Engineer: The target is a bacterial ribosomal-protein-alanine N-acetyltransferase: MSSIYDLFAWWPQTSAPVVERAVRGDCDAFAAIHAASFHRGWGAEDLAAMLADRAIIAHVARRRPGGAVAGFILSRVVGDEAEILTVAVSPRLRGRGFGARLLSAHVPDLMRAGVRSLFLEVEAGNEAAIRLYARQGFQPIGRRKGYYRSAAGAADAVTMRRDLPAI

The starting design is an 85-residue minibinder: MLTEEEARRLVREALRANADRLGLREPDNIEFISTYSHRPFFGMPSPEPSTKVRIRVDGERRRVEVNKDGTEVWINHGMEWKQLR

Computed backbone of the complex, before any changes:
Amino acid sequence: MSSIYDLFAWWPQTSAPVVERAVRGDCDAFAAIHAASFHRGWGAEDLAAMLADRAIIAHVARRRPGGAVAGFILSRVVGDEAEILTVAVSPRLRGRGFGARLLSAHVPDLMRAGVRSLFLEVEAGNEAAIRLYARQGFQPIGRRKGYYRSAAGAADAVTMRRDLPAI
Amino acid sequence: MLTEEEARRLVREALRANADRLGLREPDNIEFISTYSHRPFFGMPSPEPSTKVRIRVDGERRRVEVNKDGTEVWINHGMEWKQLR
Repeated sequence: MSSIYDLFAWWPQTSAPVVERAVRGDCDAFAAIHAASFHRGWGAEDLAAMLADRAIIAHVARRRPGGAVAGFILSRVVGDEAEILTVAVSPRLRGRGFGARLLSAHVPDLMRAGVRSLFLEVEAGNEAAIRLYARQGFQPIGRRKGYYRSAAGAADAVTMRRDLPAI
Repeated sequence: MLTEEEARRLVREALRANADRLGLREPDNIEFISTYSHRPFFGMPSPEPSTKVRIRVDGERRRVEVNKDGTEVWINHGMEWKQLR
């Protein structure tokens, strides 16, 4: 005879990753991801202030609904243009498509806000990120020599632009 | 960090000084669409903070950036960023 546990054992146990609008309660996790990835991170209070700014649109990726934060994206909207300020994914979860998931959810909300042009800067040597952005419809529009600085030296940046349809 | 007034002044000076190089017909006729500061951010290695200035000149929208201390002015022109100052 089947037990009640057998009944639950066939229930789908894996939910897909989700992307949704970020809320203030996510900022501790954002700060932790940011601090784990960089020398200087924004604190949770700084991130909360950004989320309260009407010019900011932000999304969070989770491994599953209600689950742990996997990454986030923030953009600043100015008129019909926006600039991506960050795309950050938990170091352990990089290379699993969360960056693309974040972008795919982010763009429709930017379009609803009237954005027609989306910009970002990326290190010229970051071929994987550039390839991701190209697949997402970004095209290079400028290069800056020595834009990024680190202890290892300077690196060039590429500015990329994606045109968004009117809705 | 620069004030909006300081950033606008530097942009006007840079465009005036480079009008021929940029092919500008009316380098003094600048509409300032927006000005905002960019604080250091580390989604990737970030530059120093800059002031981002969006303008219209000769009927075209242009993206301009001024570095933290106002010693450099950059404009996106012809598929590249050119330093004007």

What does the site look like?

Analyst: The target offers an acidic patch (Asp80, Glu81, Glu83, Glu121), a largely nonpolar pocket (His34, Phe38, Trp42, Leu85), and a strand from Ile141 to Arg144 leading toward Tyr147 and Tyr148. The binder meets these with several strands and a long loop. All structures and binding effects here are computed, with none measured.

Engineer: The first trial is K52R, in the binder's second strand. How does it fare?

Analyst: It is superior by the score and becomes the current lead. Binder Lys52 forms salt bridges with target Glu83 and Glu121. Arginine keeps both, rests against Glu83 and adds a hydrogen bond to target Tyr147. Its broad guanidinium group probably serves more partners at once.

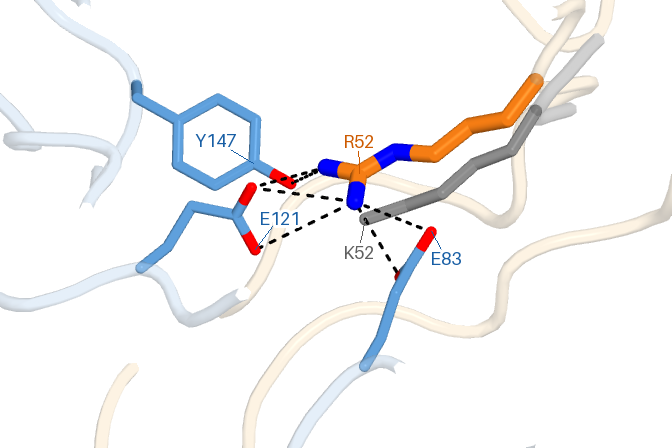
K52R is shown with the old side chain in gray, the new one in orange, and target Glu83, Glu121 and Tyr147 in blue. Throughout, dashed lines are the polar contacts of just the one model drawn; the text counts only contacts that most of the models share.

Engineer: What about F42Q+P45L+N76L on top of that?

Analyst: This is far superior by the score, and all three swaps carry forward. In the binder's loop, position 42 trades contact with target Phe38 for a hydrogen bond to Tyr133, while position 45 moves from target Arg149 and Ser150 to Glu123 and Tyr148. In the fourth strand, Leu76 lies against target Ile141, whose backbone the asparagine hydrogen-bonded. Binder Pro40 also gains contact with target Leu85. The loop may be better seated, but no swap can take sole credit.

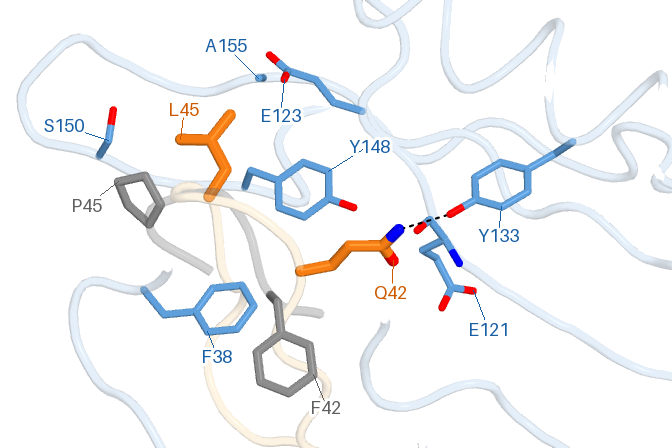
F42Q and P45L appear near target Phe38, Glu123, Tyr133 and Tyr148, with the old binder laid onto the new pose.

Engineer: And M44I, in the same loop?

Analyst: The two designs are level by the score, so Met44 stays. Either side chain only grazes target Phe38 and His39, which suggests that little rests on the difference in shape.

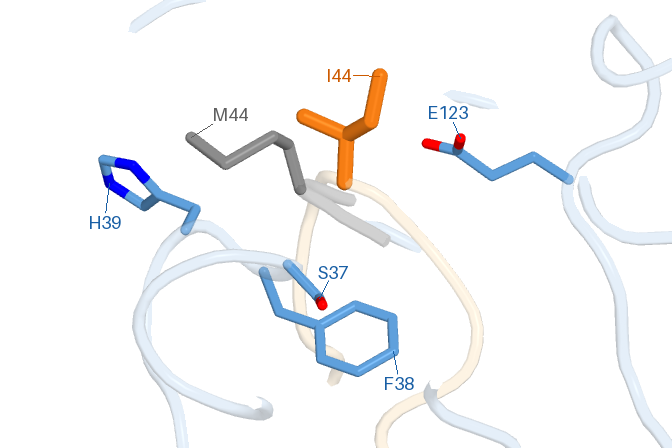
M44I is drawn beside target Ser37, Phe38 and His39.

Engineer: What does L76E do?

Analyst: It is far inferior by the score. Binder Leu76 sits against target Ile141, whereas glutamate hardly reaches Ile141 or Thr159. A charged group probably makes poor cover for this nonpolar spot. Binder Trp81 also loses its packing against target Arg143.

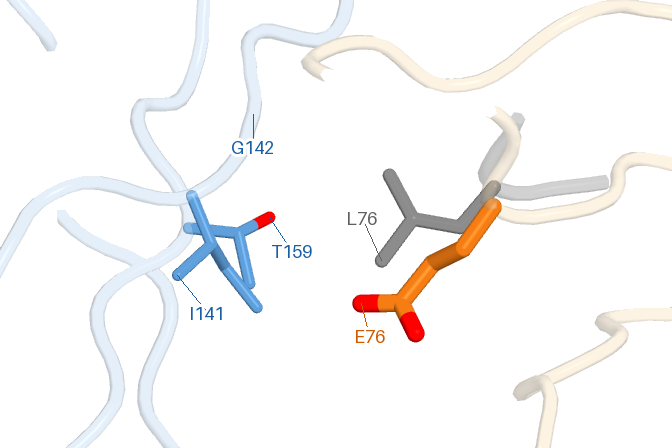
L76E is shown with target Ile141, Gly142 and Thr159.

Engineer: How about Y36R, in the first strand?

Analyst: By the score, it is far inferior to the current lead. Binder Tyr36 lies across target Arg76, Val78 and Glu83 and hydrogen-bonds to Glu83. Arginine makes a salt bridge to that glutamate, but gives up the ring's packing and brings positive charge close to Arg76. Those costs seem to outweigh the new pairing.

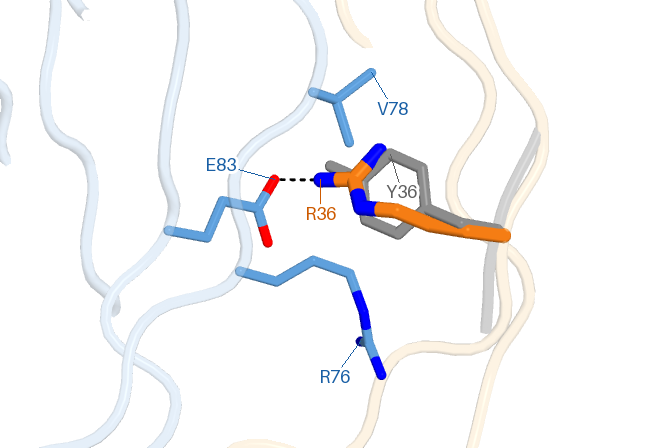
Y36R is shown among target Arg76, Val78 and Glu83.

Engineer: And the combination Y36R+R39V+F41L?

Analyst: That too is far inferior by the score. Binder Arg36 again sits near the like charge of target Arg76. Val39 removes a similar repulsion with target Arg40 but finds no lasting partner. Leu41 touches target Trp42 and Leu85, without the phenylalanine's packing against Phe38 or its backbone bonds to Leu85 and Thr86. Y36R could explain the drop alone, so the other swaps are hard to judge.

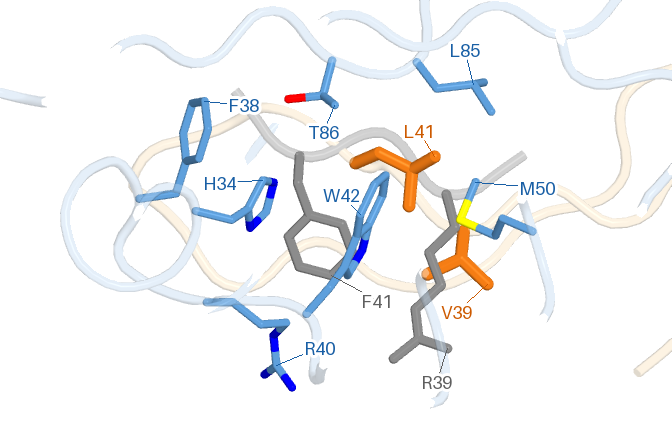
F41L and R39V appear with target His34, Phe38, Arg40, Trp42 and Leu85.

Engineer: What comes of F41W+G43E+L45F+W81F?

Analyst: The result is inferior by the score. Binder Trp41 reaches additional target residues, Leu47 and Phe72, and binder Glu43 and Phe45 both meet target Tyr148. However, Phe81 in the fifth strand cannot make tryptophan's hydrogen bond to target Thr159, and binder His38 and Pro40 lose packing. These losses may offset the gains, though no single cause is isolated.

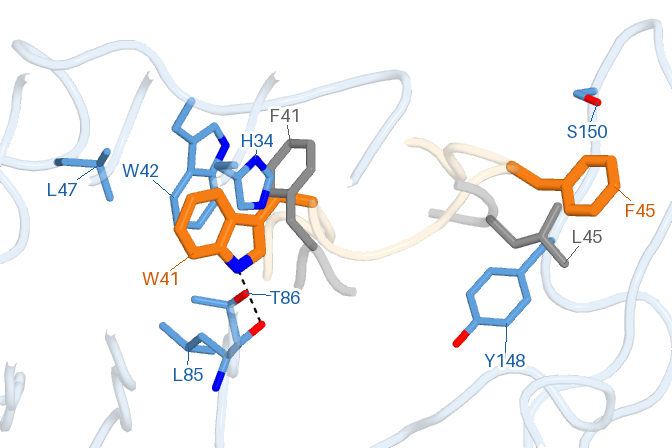
F41W and L45F are drawn with target His34, Trp42, Leu47, Tyr148 and Ser150.

Engineer: Where does Y36Q+P40M+W74F+L76Q land?

Analyst: It is far inferior by the score. Binder Gln36 keeps contact with target Arg76 but lets go of Val78 and Glu83, and binder Gln76 merely brushes target Ile141. Met40 extends to target Leu120 and Glu121, while Phe74 preserves the contact with target Arg144. Given the earlier single swaps, positions 36 and 76 are the likeliest causes.

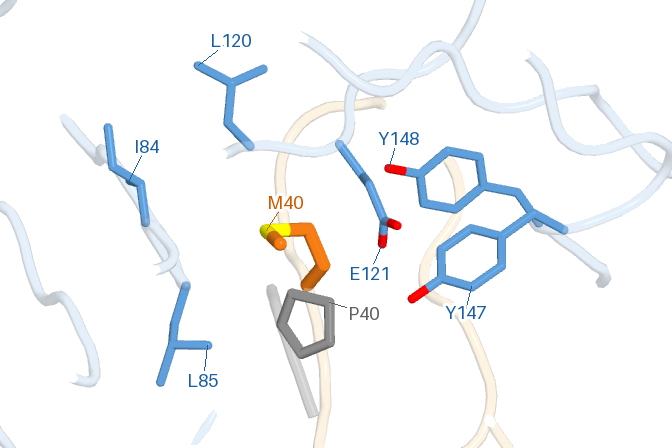
P40M is shown near target Leu85, Leu120 and Glu121.

Engineer: And Y36R+L45V+R52L+M79S?

Analyst: This trial is inferior by the score. Binder Leu52 touches target Glu83 but cannot form arginine's salt bridges or hydrogen bond. Arg36 retains only target Val78, Val45 shifts to target His39, Arg149 and Ser150, and Ser79 loses methionine's contact with target Ile141. The contacts do not explain why the drop is smaller than with Y36R alone.

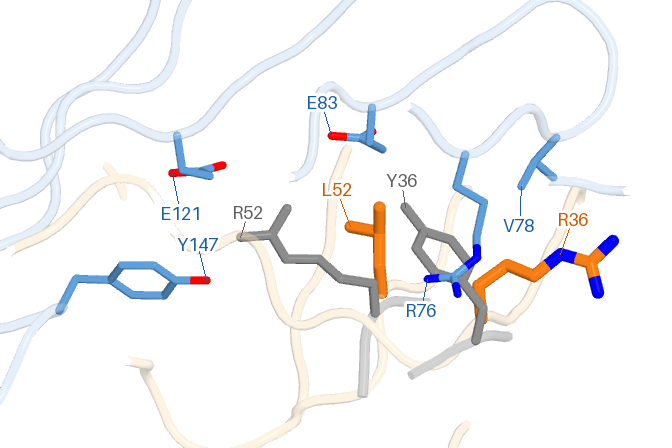
Y36R and R52L appear with target Arg76, Val78, Glu83, Glu121 and Tyr147.

Engineer: How does R61H+M79F+E80R compare?

Analyst: It comes out far inferior by the score. Arg61, in the binder's third strand, pairs with target Asp80 and Glu81, while histidine holds no stable contact. Binder Phe79 keeps methionine's contacts, and position 80 only skims the target either way. The lost salt bridges are the plainest suspect, although binder Trp81 also loses packing against target Arg143.

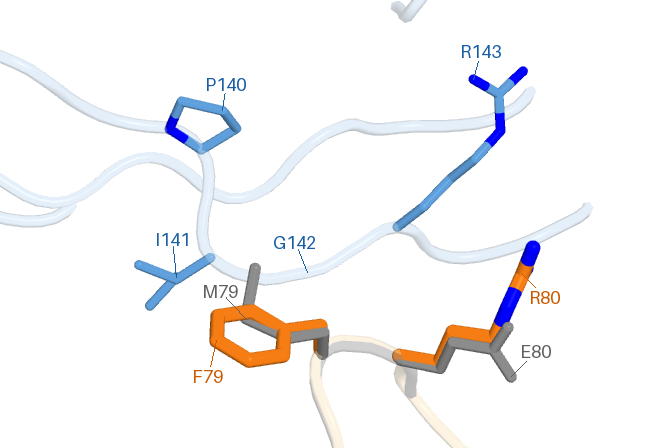
M79F and E80R are shown along target Pro140, Ile141, Gly142 and Arg143.

Engineer: What happens with S34E+R52Q+R54V?

Analyst: It is far inferior by the score, and the binder cannot be placed reliably, so its new contacts are unknown. In the current lead, Ser34 just brushes target Val78, Arg52 pairs with target Glu83 and Glu121, and Arg54 pairs with target Glu81. Removing two positive charges and adding a negative one plausibly spoils the match to the acidic patch.

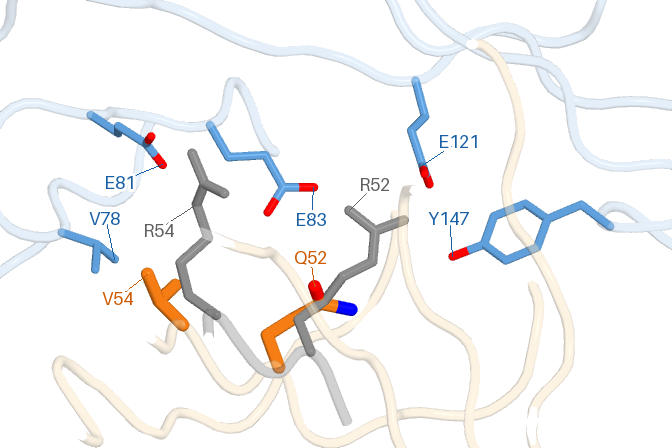
R52Q and R54V are drawn with target Glu81, Glu83, Glu121 and Tyr147.

Engineer: What about P40W alone?

Analyst: By the score, it is inferior. Binder Pro40 rests on target Leu85. Tryptophan keeps that contact and adds target Trp42, Glu121 and Tyr148, but neighboring binder Phe41 loses its backbone hydrogen bond to target Thr86. Proline may hold the loop in a shape that matters more than the added surface.

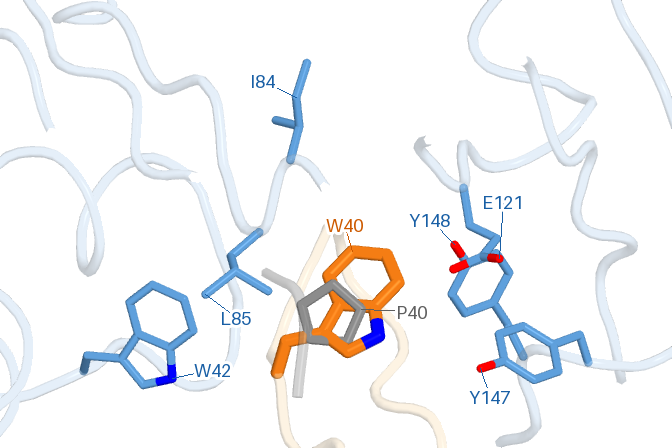
P40W is shown among target Trp42, Leu85, Glu121 and Tyr148.

Engineer: And F41D+R52Q+R63Q?

Analyst: That design is far inferior by the score. Binder Asp41 hydrogen-bonds to target His34 and Thr86, but puts a charge among aromatic rings. Gln52 has no settled partner, and Gln63 keeps target Phe119 while losing the salt bridges to Glu81 and Glu83. Both the burial of a charge and the lost pairings could contribute.

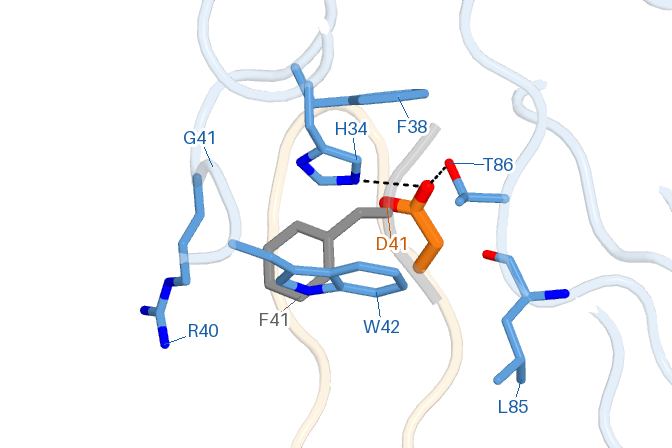
F41D appears with target His34, Phe38, Trp42 and Thr86.

Engineer: How does R52K+E65W+W81Q do?

Analyst: It is far inferior by the score as well. Returning to binder Lys52 gives up the bond to target Tyr147 and places its charge near target Arg144. Trp65 replaces a salt bridge to that arginine with packing. Gln81 still hydrogen-bonds to target Thr159, but loses tryptophan's contacts with Arg143 and Arg144. Each swap removes something, so the cost may be shared.

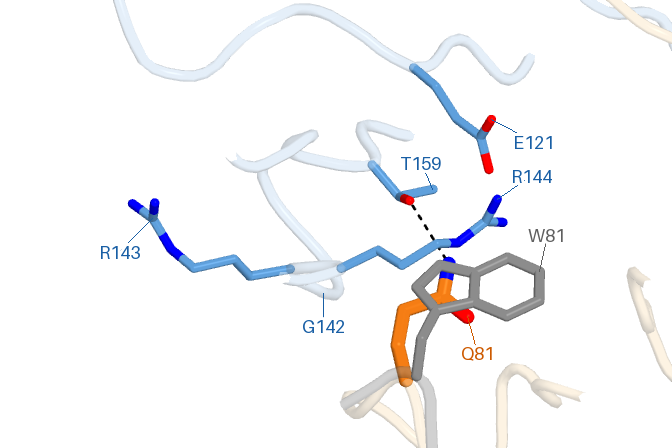
W81Q is drawn beside target Gly142, Arg143, Arg144 and Thr159.

Engineer: What about S37P+F41L+L45Y+M79E?

Analyst: It is superior by the score, and all four swaps enter the current lead. Binder Pro37 makes a backbone hydrogen bond to target Arg76, which serine only grazed. Leu41 fits against target His34, Gly41 and Trp42, this time keeping the backbone bonds to Leu85 and Thr86. Tyr45 adds target Ser150 to leucine's contacts. Glu79 loses target Ile141 but retains its backbone bond to Arg143. Binder Arg39 also gains a salt bridge with target Asp46. The improvement belongs to the set as a whole.

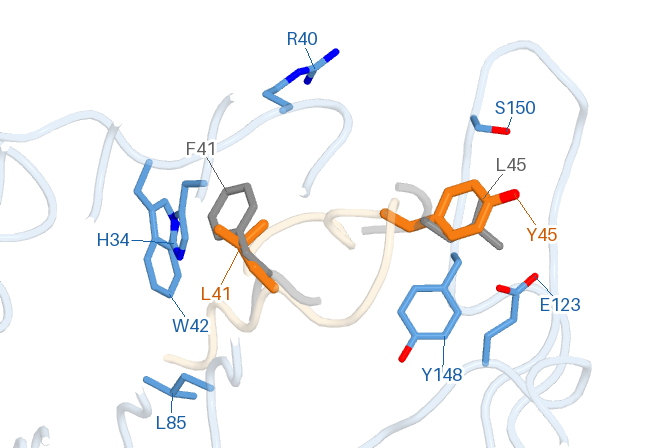
F41L and L45Y are shown with target His34, Trp42, Leu85, Glu123, Tyr148 and Ser150.

Engineer: From there, what does R39N+L41W+E80L give?

Analyst: It is about even by the score, so the current lead stands. Binder Asn39 loses arginine's salt bridge to target Asp46 and most of its contact with Trp42. Trp41 adds target Phe38 and Arg40 with the backbone bonds intact, and Leu80 settles against target Arg143. Gains and losses may cancel.

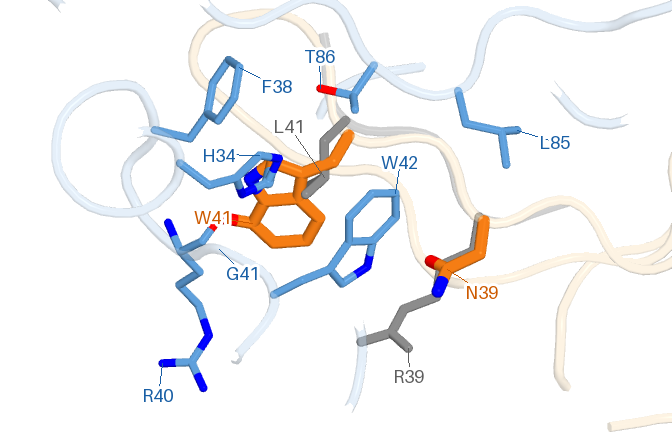
L41W and R39N appear near target His34, Phe38, Arg40, Trp42 and Leu85.

Engineer: And R39Q+S46N+R63K?

Analyst: By the score, this is far inferior. Binder Gln39 also gives up target Asp46, while position 46 remains peripheral. Lys63 keeps target Glu81 and Phe119 but misses Glu83, and binder Arg52 loses its bond to target Tyr147. A thinner polar network is the likely reason, though the swaps cannot be separated.

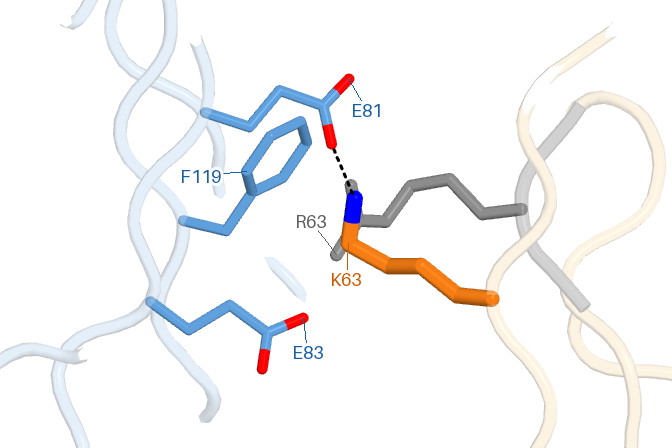
R63K is shown with target Glu81, Glu83 and Phe119.

Engineer: How does Y36V fare?

Analyst: It is far inferior by the score. Binder Val36 touches only target Arg76, losing Val78 and Glu83 along with the hydrogen bond. Nearby, binder His38 and Arg39 lose contacts too. Valine brings no charge, so the failure of both valine and arginine suggests that tyrosine's reach, ring and hydroxyl are what suit this spot.

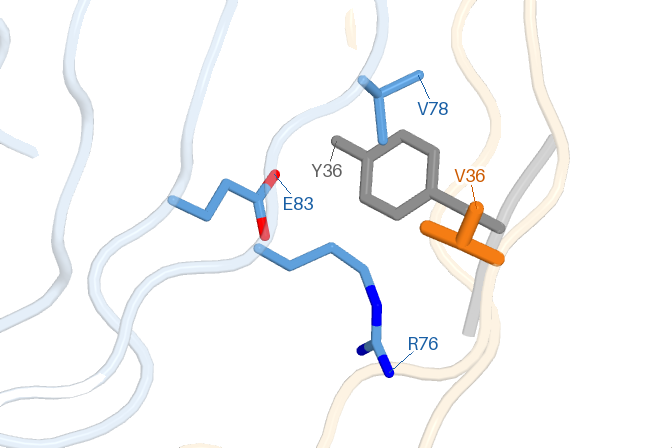
Y36V is drawn with target Arg76, Val78 and Glu83.

Engineer: Which design is best overall?

Analyst: The one carrying S37P+F41L+F42Q+P45Y+K52R+N76L+M79E. It is far superior to the start by the score, and its interface is predicted with confidence.

Its sequence is: MLTEEEARRLVREALRANADRLGLREPDNIEFISTYPHRPLQGMYSPEPSTRVRIRVDGERRRVEVNKDGTEVWILHGEEWKQLR

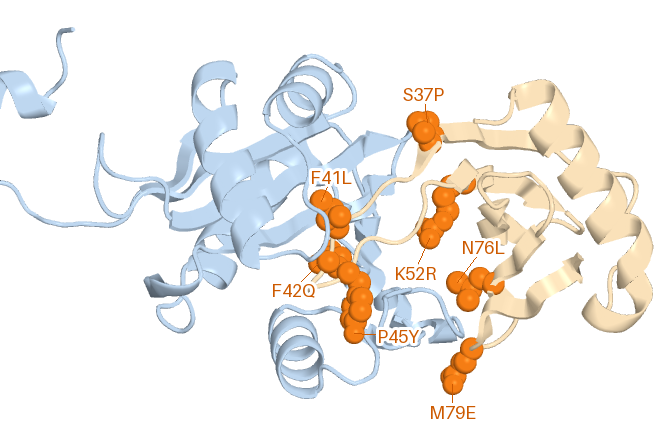
The whole final complex is shown with the target in pale blue, the binder in pale orange, and side chains that differ from the start as orange spheres.

Engineer: So what does this target want from a binder?

Analyst: The predictions favor arginines at binder positions 52, 54, 61 and 63, facing the target's acidic patch. The evidence is clearest at 52, where arginine beats lysine in a single swap; the others change only in combinations. They also favor Tyr36 across target Arg76, Val78 and Glu83, and nonpolar Leu76 on target Ile141. Binder Glu65, Trp74 and Trp81 surround target Arg144, though their separate contributions are less certain.

In the binder's loop, the predictions favor Pro40 and a hydrophobic residue at 41 whose backbone bonds to target Leu85 and Thr86. Phenylalanine, leucine and tryptophan can each do that in a suitable context. Arg39, Gln42 and Tyr45 belong to the best combination, and position 44 accepts methionine or isoleucine.

For predicted binding, avoid stripping positive charge from opposite the acidic patch, putting arginine or a small side chain at 36, or placing glutamate at 76. Be wary of added bulk too, since tryptophan at 40 touches more of the target yet is predicted to bind less well.